# Replacements in a minibinder against a DUF2267 protein

The target is a DUF2267 domain-containing protein from Streptosporangiaceae.

Target sequence: MKEHDFLSVISDETGLSHEEAEILVVATLETLAERLTPDEADDLASELPEAFREPLLTGGSPEDFGVEEFVERVARRSTGDVVDVREDIHAVFSALRLAVTPGEFDDVLAHLPGEYAQIL

Starting binder sequence: HFSLRNYERPAEIFLERFERVVAEFRRERGEEPEEEARERLLELLREAAEEALEEAGFEPGSPEFERGVRYLSIYAARRVRRNAEEYLAR

Modelled complex:
């Protein structure tokens, strides 16, 4: 899937412009990279459009935070408004599901606690 | 290396000043149409973003600085749009 198609999935679901969707994607992927191991983040990045690989390549130790902290981080980085961002994050995961192999998407889900289901 | 984590410091500075910029804009709100008012507010916020980046140590004219201005401007535009009724009222 190319960058434009990836952003269009999100824009169509959220009403965001492609510029806003791009920031949302970067915010979500950086936050996901903080929650995943470097190996898991690298595997996911290998299946994404080239423009979205860098946010996942942090090299840091994974942090153990729940869905509420995940949502707060994405909101802070993209809009500042926690109330609206959950549906935005869901749209990013919808685009991820379409862009990557089912096996890779399932691997990402397997590393997230069950409470994350509310944003998937 | 575009990473939003690299911009956390200037974003923090920018956000601390954001409401002050909006408040000053609202006190000086003229009679221009809402679209012109939005553009003027966004220009003021862009200037504040540039100042926040310089204060955080980003070099004006560098690729990192320009990416930061773009990021904070998009952030500001979304925030202004979501708060348009409050921010742009006469």
């Amino acid at each position: 899937m190319k960058e434009h198609d990836f952003l269009s999935v999100i824009s169509d679901e959220t009403g965001l412009s492609h510029e806003e969707a791009e920031i949302l994607v970067v915010a979500t992927l950086e936050t996901l990279a903080e929650r995943l191991t470097p190996d898991e983040a690298d595997d996911l990045a290998s299946e994404l459009p080239e423009a979205f690989r860098e946010p996942l390549l942090t090299g840091g130790s994974p942090e153990d935070f729940g869905v509420e902290e995940f949502v707060e981080r994405v909101a802070r980085r993209s809009t500042g408004d926690v109330v609206d961002v959950r549906e935005d994050i869901h749209a990013v995961f919808s685009a991820l599901r379409l862009a990557v192999t089912p096996g890779e998407f399932d691997d990402v889900l397997a590393h997230l606690p069950g409470e994350y289901a509310q944003i998937l | 290396h575009f990473s939003l984590r690299n911009y956390e410091r200037p974003a923090e500075i920018f956000l601390e000043r954001f409401e002050r910029v909006v408040a000053e804009f609202r006190r000086e709100r003229g009679e221009e149409p809402e679209e012109e008012a939005r553009e003027r507010l966004l220009e003021l916020l862009r200037e504040a973003a540039e100042e926040a980046l310089e204060e955080a140590g980003f070099e004006p004219g560098s690729p990192e600085f320009e990416r930061g201005v773009r990021y904070l401007s998009i952030y500001a535009a979304r925030r202004v749009r979501r708060n348009a009724e409050e921010y742009l009222a006469r």

All structures and effects on binding here are computed predictions, not measurements.

1. What does R78I/N83R do to the starting design, the first baseline? In binder helix 3, R78 lies against target L16, E20 and T79 and forms a salt bridge with D88, while N83 has no steady partner. Computed binding goes up, and this mutant becomes the baseline. I78 keeps the packing, R83 pairs with target D81, and binder R82 takes over D88. Binder Y75 and R79 also gain hydrogen bonds to the target backbone. Better charge pairing may help, but neither replacement can be credited alone.

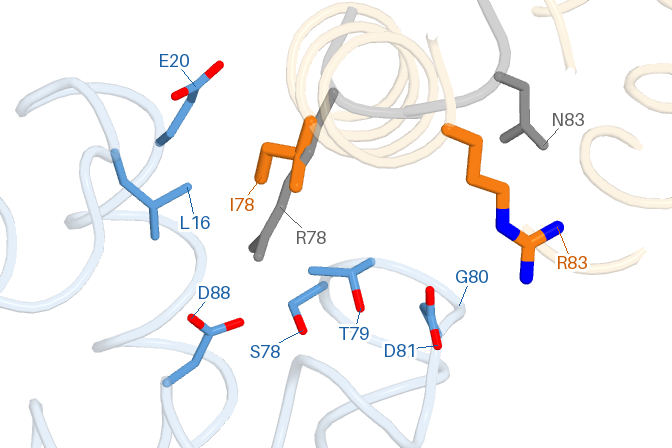
R78I/N83R, with old side chains in gray, new ones in orange and target residues, including L16, E20, D81 and D88, in blue. The close-ups each come from a single predicted structure, whose polar contacts are dashed; the text counts only contacts that most of the models share.

2. How does R79Y fare? Binder R79 hydrogen-bonds to the backbone of target loop residues T79 and G80. The mutant is predicted to bind far worse, so the baseline stays. No reliable bound arrangement emerges, perhaps because a rigid tyrosine cannot reproduce the bonds that flexible arginine offers this loop.

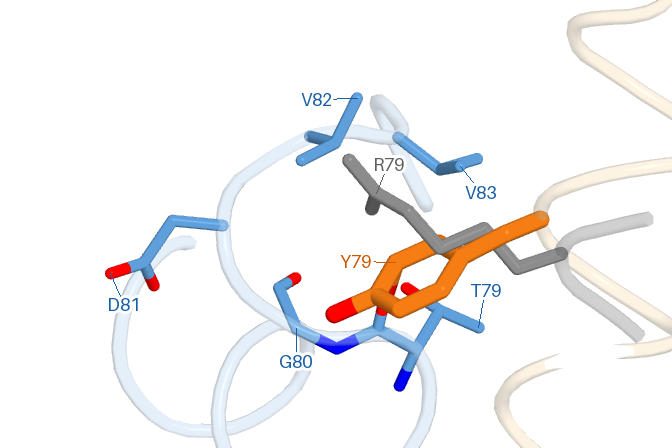
R79Y beside target T79, G80 and D81.

3. What happens with I78W? Binder I78 rests against target L16, E20 and T79. Tryptophan comes out behind in the prediction and is dropped. It adds target S78 to those contacts, but binder Y75 and R79 lose backbone bonds to target G80 and T79, respectively. The large ring probably crowds its neighbors along the loop.

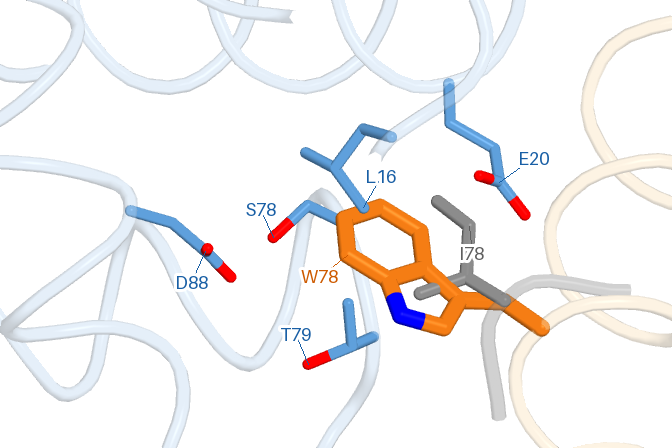
I78W among target L16, E20, S78 and T79.

4. What is the effect of L4P/I74R? In binder helix 1, L4 touches target V26, A27 and E30 and bonds to E30 through its backbone; in helix 3, I74 covers target E19, E20 and I23. Computed binding goes down sharply, and the baseline stands. The binder cannot be placed with confidence. Proline lacks a backbone NH and arginine puts charge in a packing position, so either could contribute.

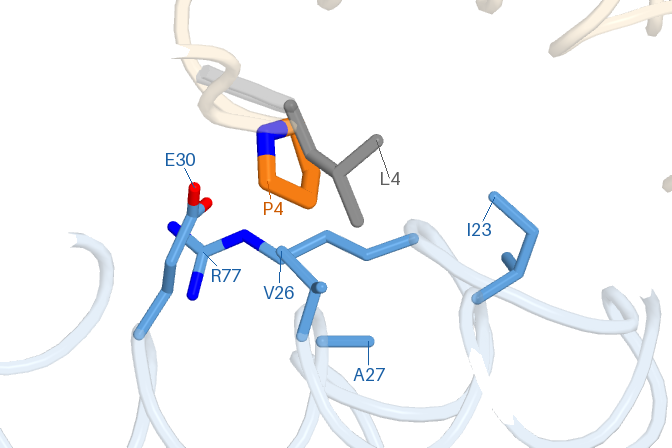
L4P, laid onto the earlier design's pose, near target V26, A27 and E30.

5. How does A77S compare? Binder A77, in helix 3, only grazes target E20. The mutant is predicted to bind far better and becomes the baseline. S77 sits against E20 and hydrogen-bonds to it, while binder R5 gains contact with target R77. The hydroxyl likely gives the carboxylate a partner with little added bulk.

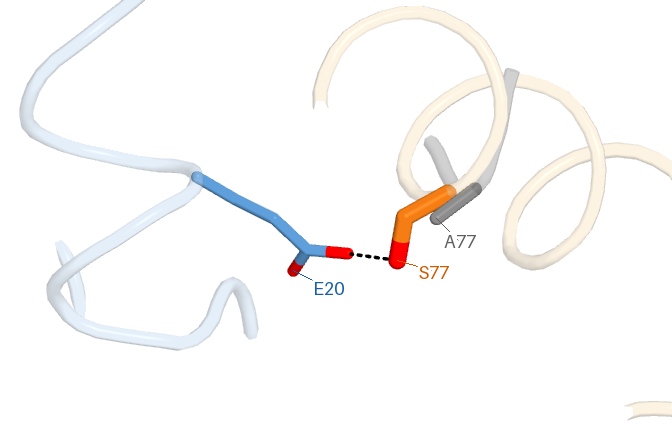
A77S next to target E20.

6. What follows from R5L/I78L? Binder R5 pairs with target E34, touches T58 and the like-charged R77, and bonds to E30 through its backbone. Binder I78 contacts target L16, E20 and T79. The pair is predicted to destabilize the complex greatly and is not kept. L5 meets target E30 and R77 but loses E34, L78 retains the same partners, and binder S77 loses its bond to target E20. Altered packing may be responsible, though the two replacements' effects cannot be separated.

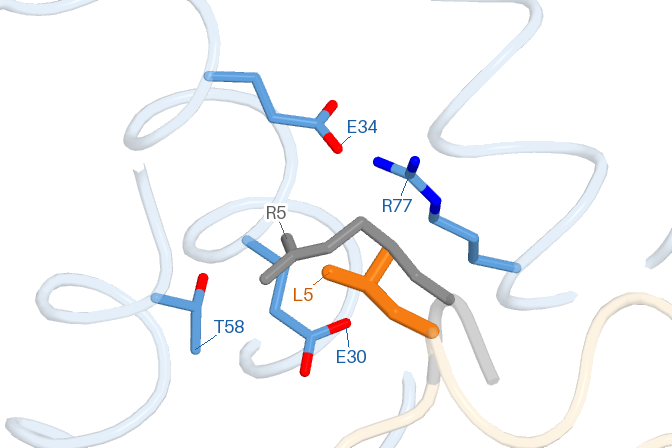
R5L with target E30, E34, T58 and R77.

7. Does F2D change anything? Binder F2, in the N-terminal loop, only brushes target E30 and E54. Computed binding is about level, and F2 stays. D2 hardly reaches E30, and although binder R5 loses its backbone bond there, position 2 seems too peripheral to matter much.

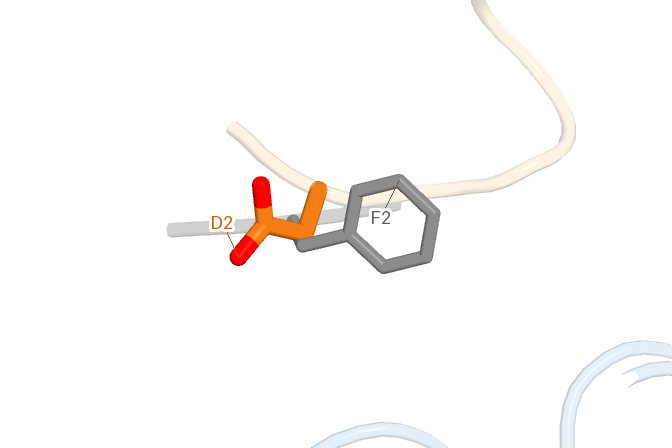
F2D, with no target residue close enough to be drawn.

8. What does I74Y do? Binder I74 lies across E19, E20 and I23 on a target helix. This mutant comes out far behind in the prediction and is set aside. It has no dependable pose from which to read contacts, but the aromatic ring may be too bulky and rigid to fit between the helices.

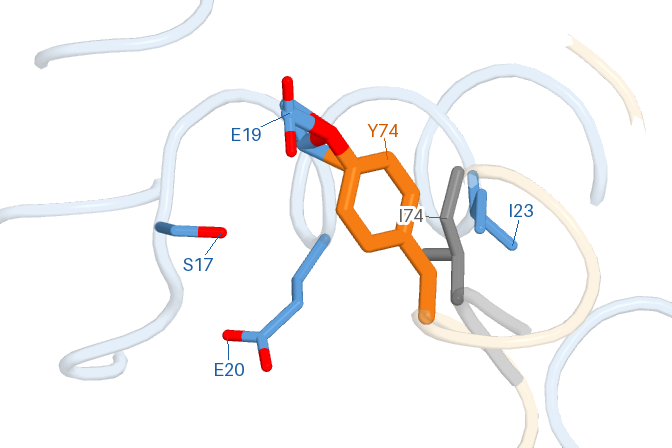
I74Y near target S17, E19, E20 and I23.

9. And what about I74V? The isoleucine being replaced again contacts target E19, E20 and I23. Predicted binding is essentially unchanged, so the baseline retains I74. Valine reaches the same residues, which suggests that a compact, branched hydrophobic side chain is sufficient.

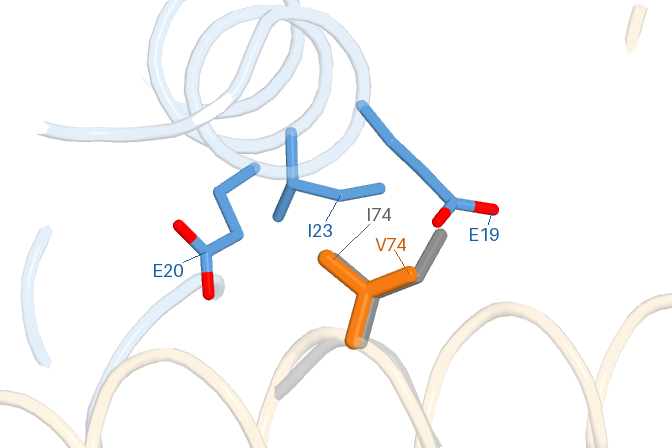
I74V against target E19, E20 and I23.

10. Where does Y75V land? In binder helix 3, Y75 runs along target R77, S78 and T79 and hydrogen-bonds to the G80 backbone. The mutant comes out ahead in the prediction and is carried forward as the baseline. V75 touches only target S78, so the contacts do not explain the gain; a smaller side chain may simply fit more easily beside the loop.

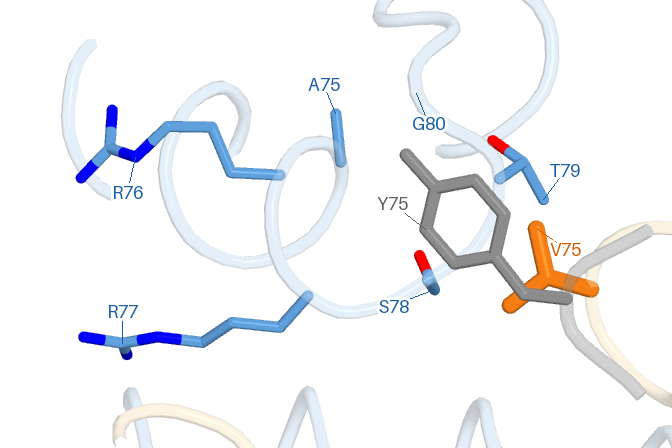
Y75V alongside target R77, S78, T79 and G80.

11. How does the complex respond to I74K? Binder I74 still sits on target I23 and the acidic E19 and E20. Computed binding goes down, leaving the baseline as it is. K74 forms a salt bridge with target E22 and keeps E19 and I23, but leaves E20. Binder R70 and R83 lose their bridges to target E19 and D84, respectively, and these losses apparently outweigh the new pair.

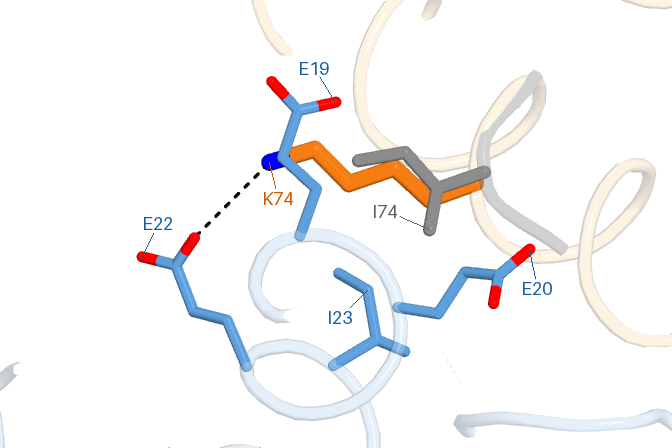
I74K with target E19, E20, E22 and I23.

12. What does I74R do by itself? It replaces the same isoleucine over target E19, E20 and I23. The mutant is predicted to bind worse and is not adopted. Like lysine, arginine reaches target E22 and gives up E20, while binder R70 and E8 lose their bridges to target E19 and R77, respectively. Compact packing seems to suit this position better than charge does.

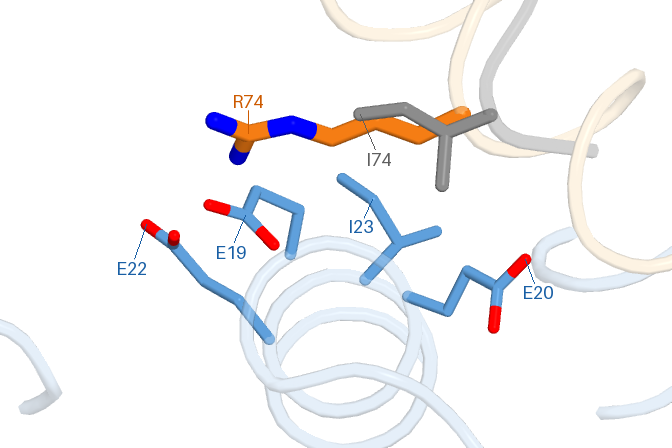
I74R with target E19, E20, E22 and I23.

13. What comes of I78L/R81L? Binder I78 now contacts target L16 and E20, and binder R81 forms a salt bridge with E20. Computed binding falls steeply, and both replacements are discarded. L78 keeps its partners and adds target T79, whereas L81 only skims L16. Losing the E20 bridge is a plausible cause, but I78L, also present in mutant 6, may share the blame.

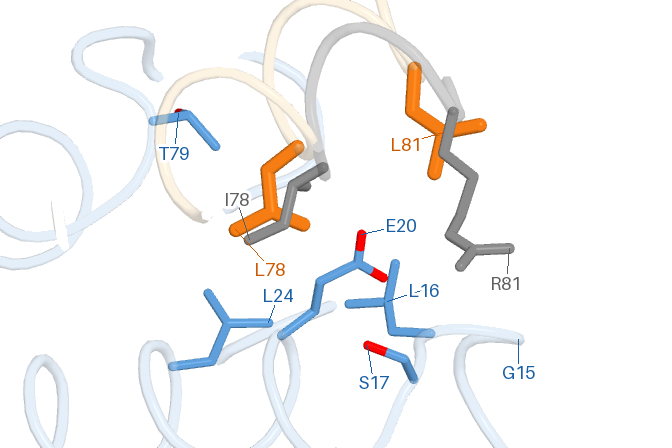
I78L/R81L near target L16, E20 and T79.

14. How does L15F/R83W turn out? L15, in binder helix 1, scarcely reaches target T79 and G80, while binder R83 pairs with target D81 and D84. The combination is predicted to destabilize the complex, so the baseline holds. F15 settles against T79 and G80, but W83 makes only glancing contact with D84. The lost salt bridges probably cost more than the added packing returns, though neither replacement is tested alone.

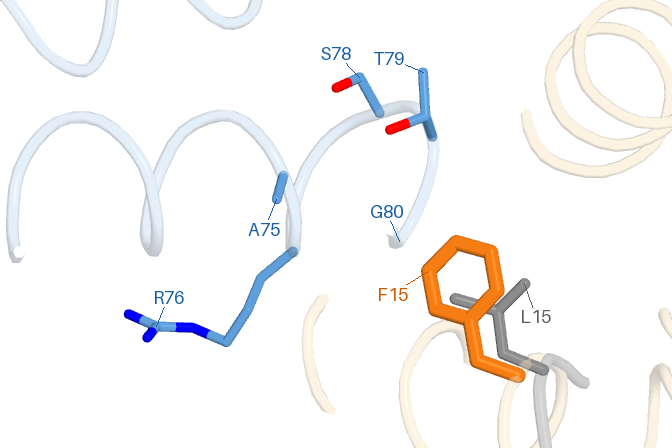
L15F beside target R76, S78, T79 and G80.

15. Does L4V make a difference? Binder L4 contacts target V26, A27, E30 and R77. The prediction is roughly a tie, and L4 remains. Valine loses the packing against E30 but preserves the backbone bond to it and the other contacts, which appears to be enough.

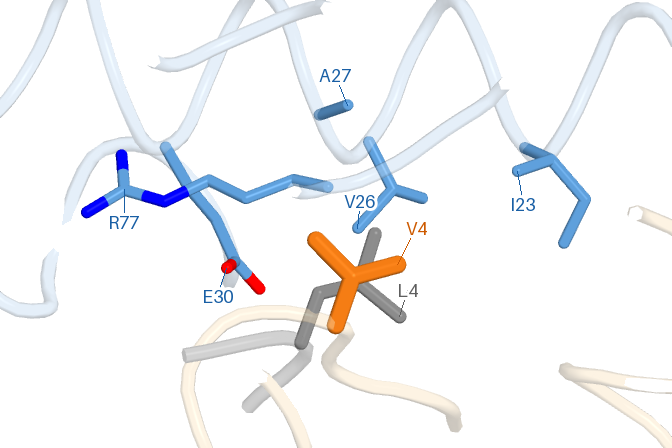
L4V among target V26, A27, E30 and R77.

16. What is the result of E8D? In binder helix 1, E8 forms a salt bridge with target R77. Computed binding stays about the same, and the baseline keeps E8. Aspartate makes the same bridge. Other contacts shift, including loss of the bond from binder S77 to target E20, but either acid seems to serve.

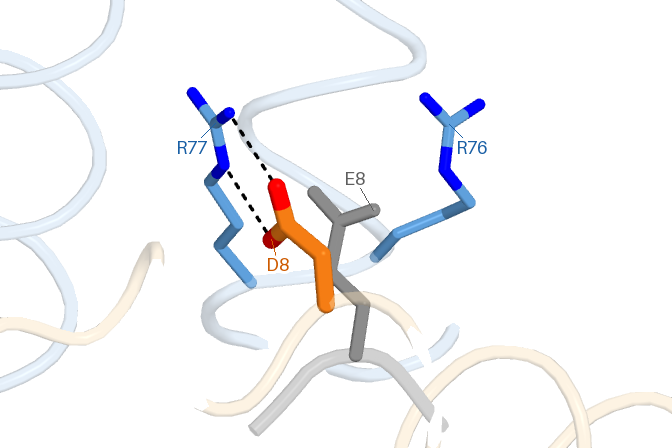
E8D near target R76 and R77.

17. How does R5T perform? Binder R5 pairs with target E34, bonds to the T58 backbone and lies against the like-charged R77. The mutant is predicted to bind about equally well and is not carried forward. T5 touches target R77 and bonds to E30 through its backbone. Relief of charge repulsion may offset the lost bridge, or that bridge may contribute little.

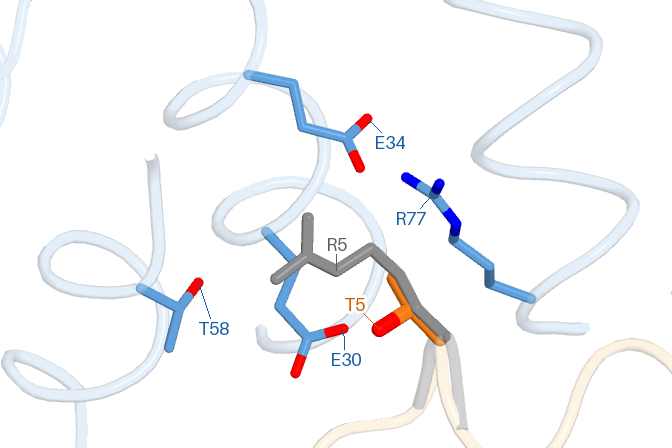
R5T with target E30, E34, T58 and R77.

The best design overall is mutant 10, which carries Y75V/A77S/I78 in helix 3 together with R83, or Y75V/A77S/R78I/N83R relative to the start. It is predicted to bind far better than the starting design, with a confidently modelled interface.

Final sequence: HFSLRNYERPAEIFLERFERVVAEFRRERGEEPEEEARERLLELLREAAEEALEEAGFEPGSPEFERGVRYLSIVASIRVRRRAEEYLAR

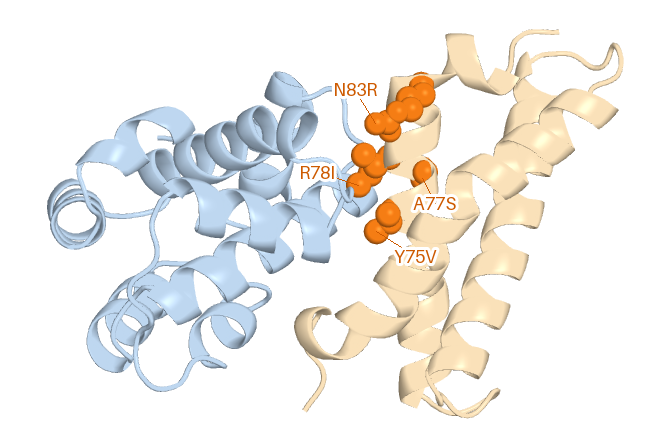
The final complex, with the target in pale blue, the binder in pale orange and side chains that differ from the start as orange spheres.

What does this target want from a binder? The predictions favor a helix 3 that combines compact packing with polar partners for the target's acids. That means isoleucine or valine at binder position 74 over target I23, isoleucine at 78 against target L16, and valine rather than tyrosine at 75. Serine at 77, facing target E20, gives the largest predicted gain from a single replacement. Binder arginines 70, 81, 82 and 83 meet target E19, E20, D88 and D81/D84, respectively, while binder Y71 and R79 bond to the target backbone.

In helix 1, the predictions accept leucine or valine at 4 and either acid at 8, and they tolerate threonine at 5 and aspartate at nearby position 2. They disfavor tyrosine or long positive side chains at 74, tryptophan at 78 and tyrosine at 79. Proline at 4, leucine at 5 or 78, and removal of binder R81 or R83 are also suspect, though that evidence comes only from paired replacements.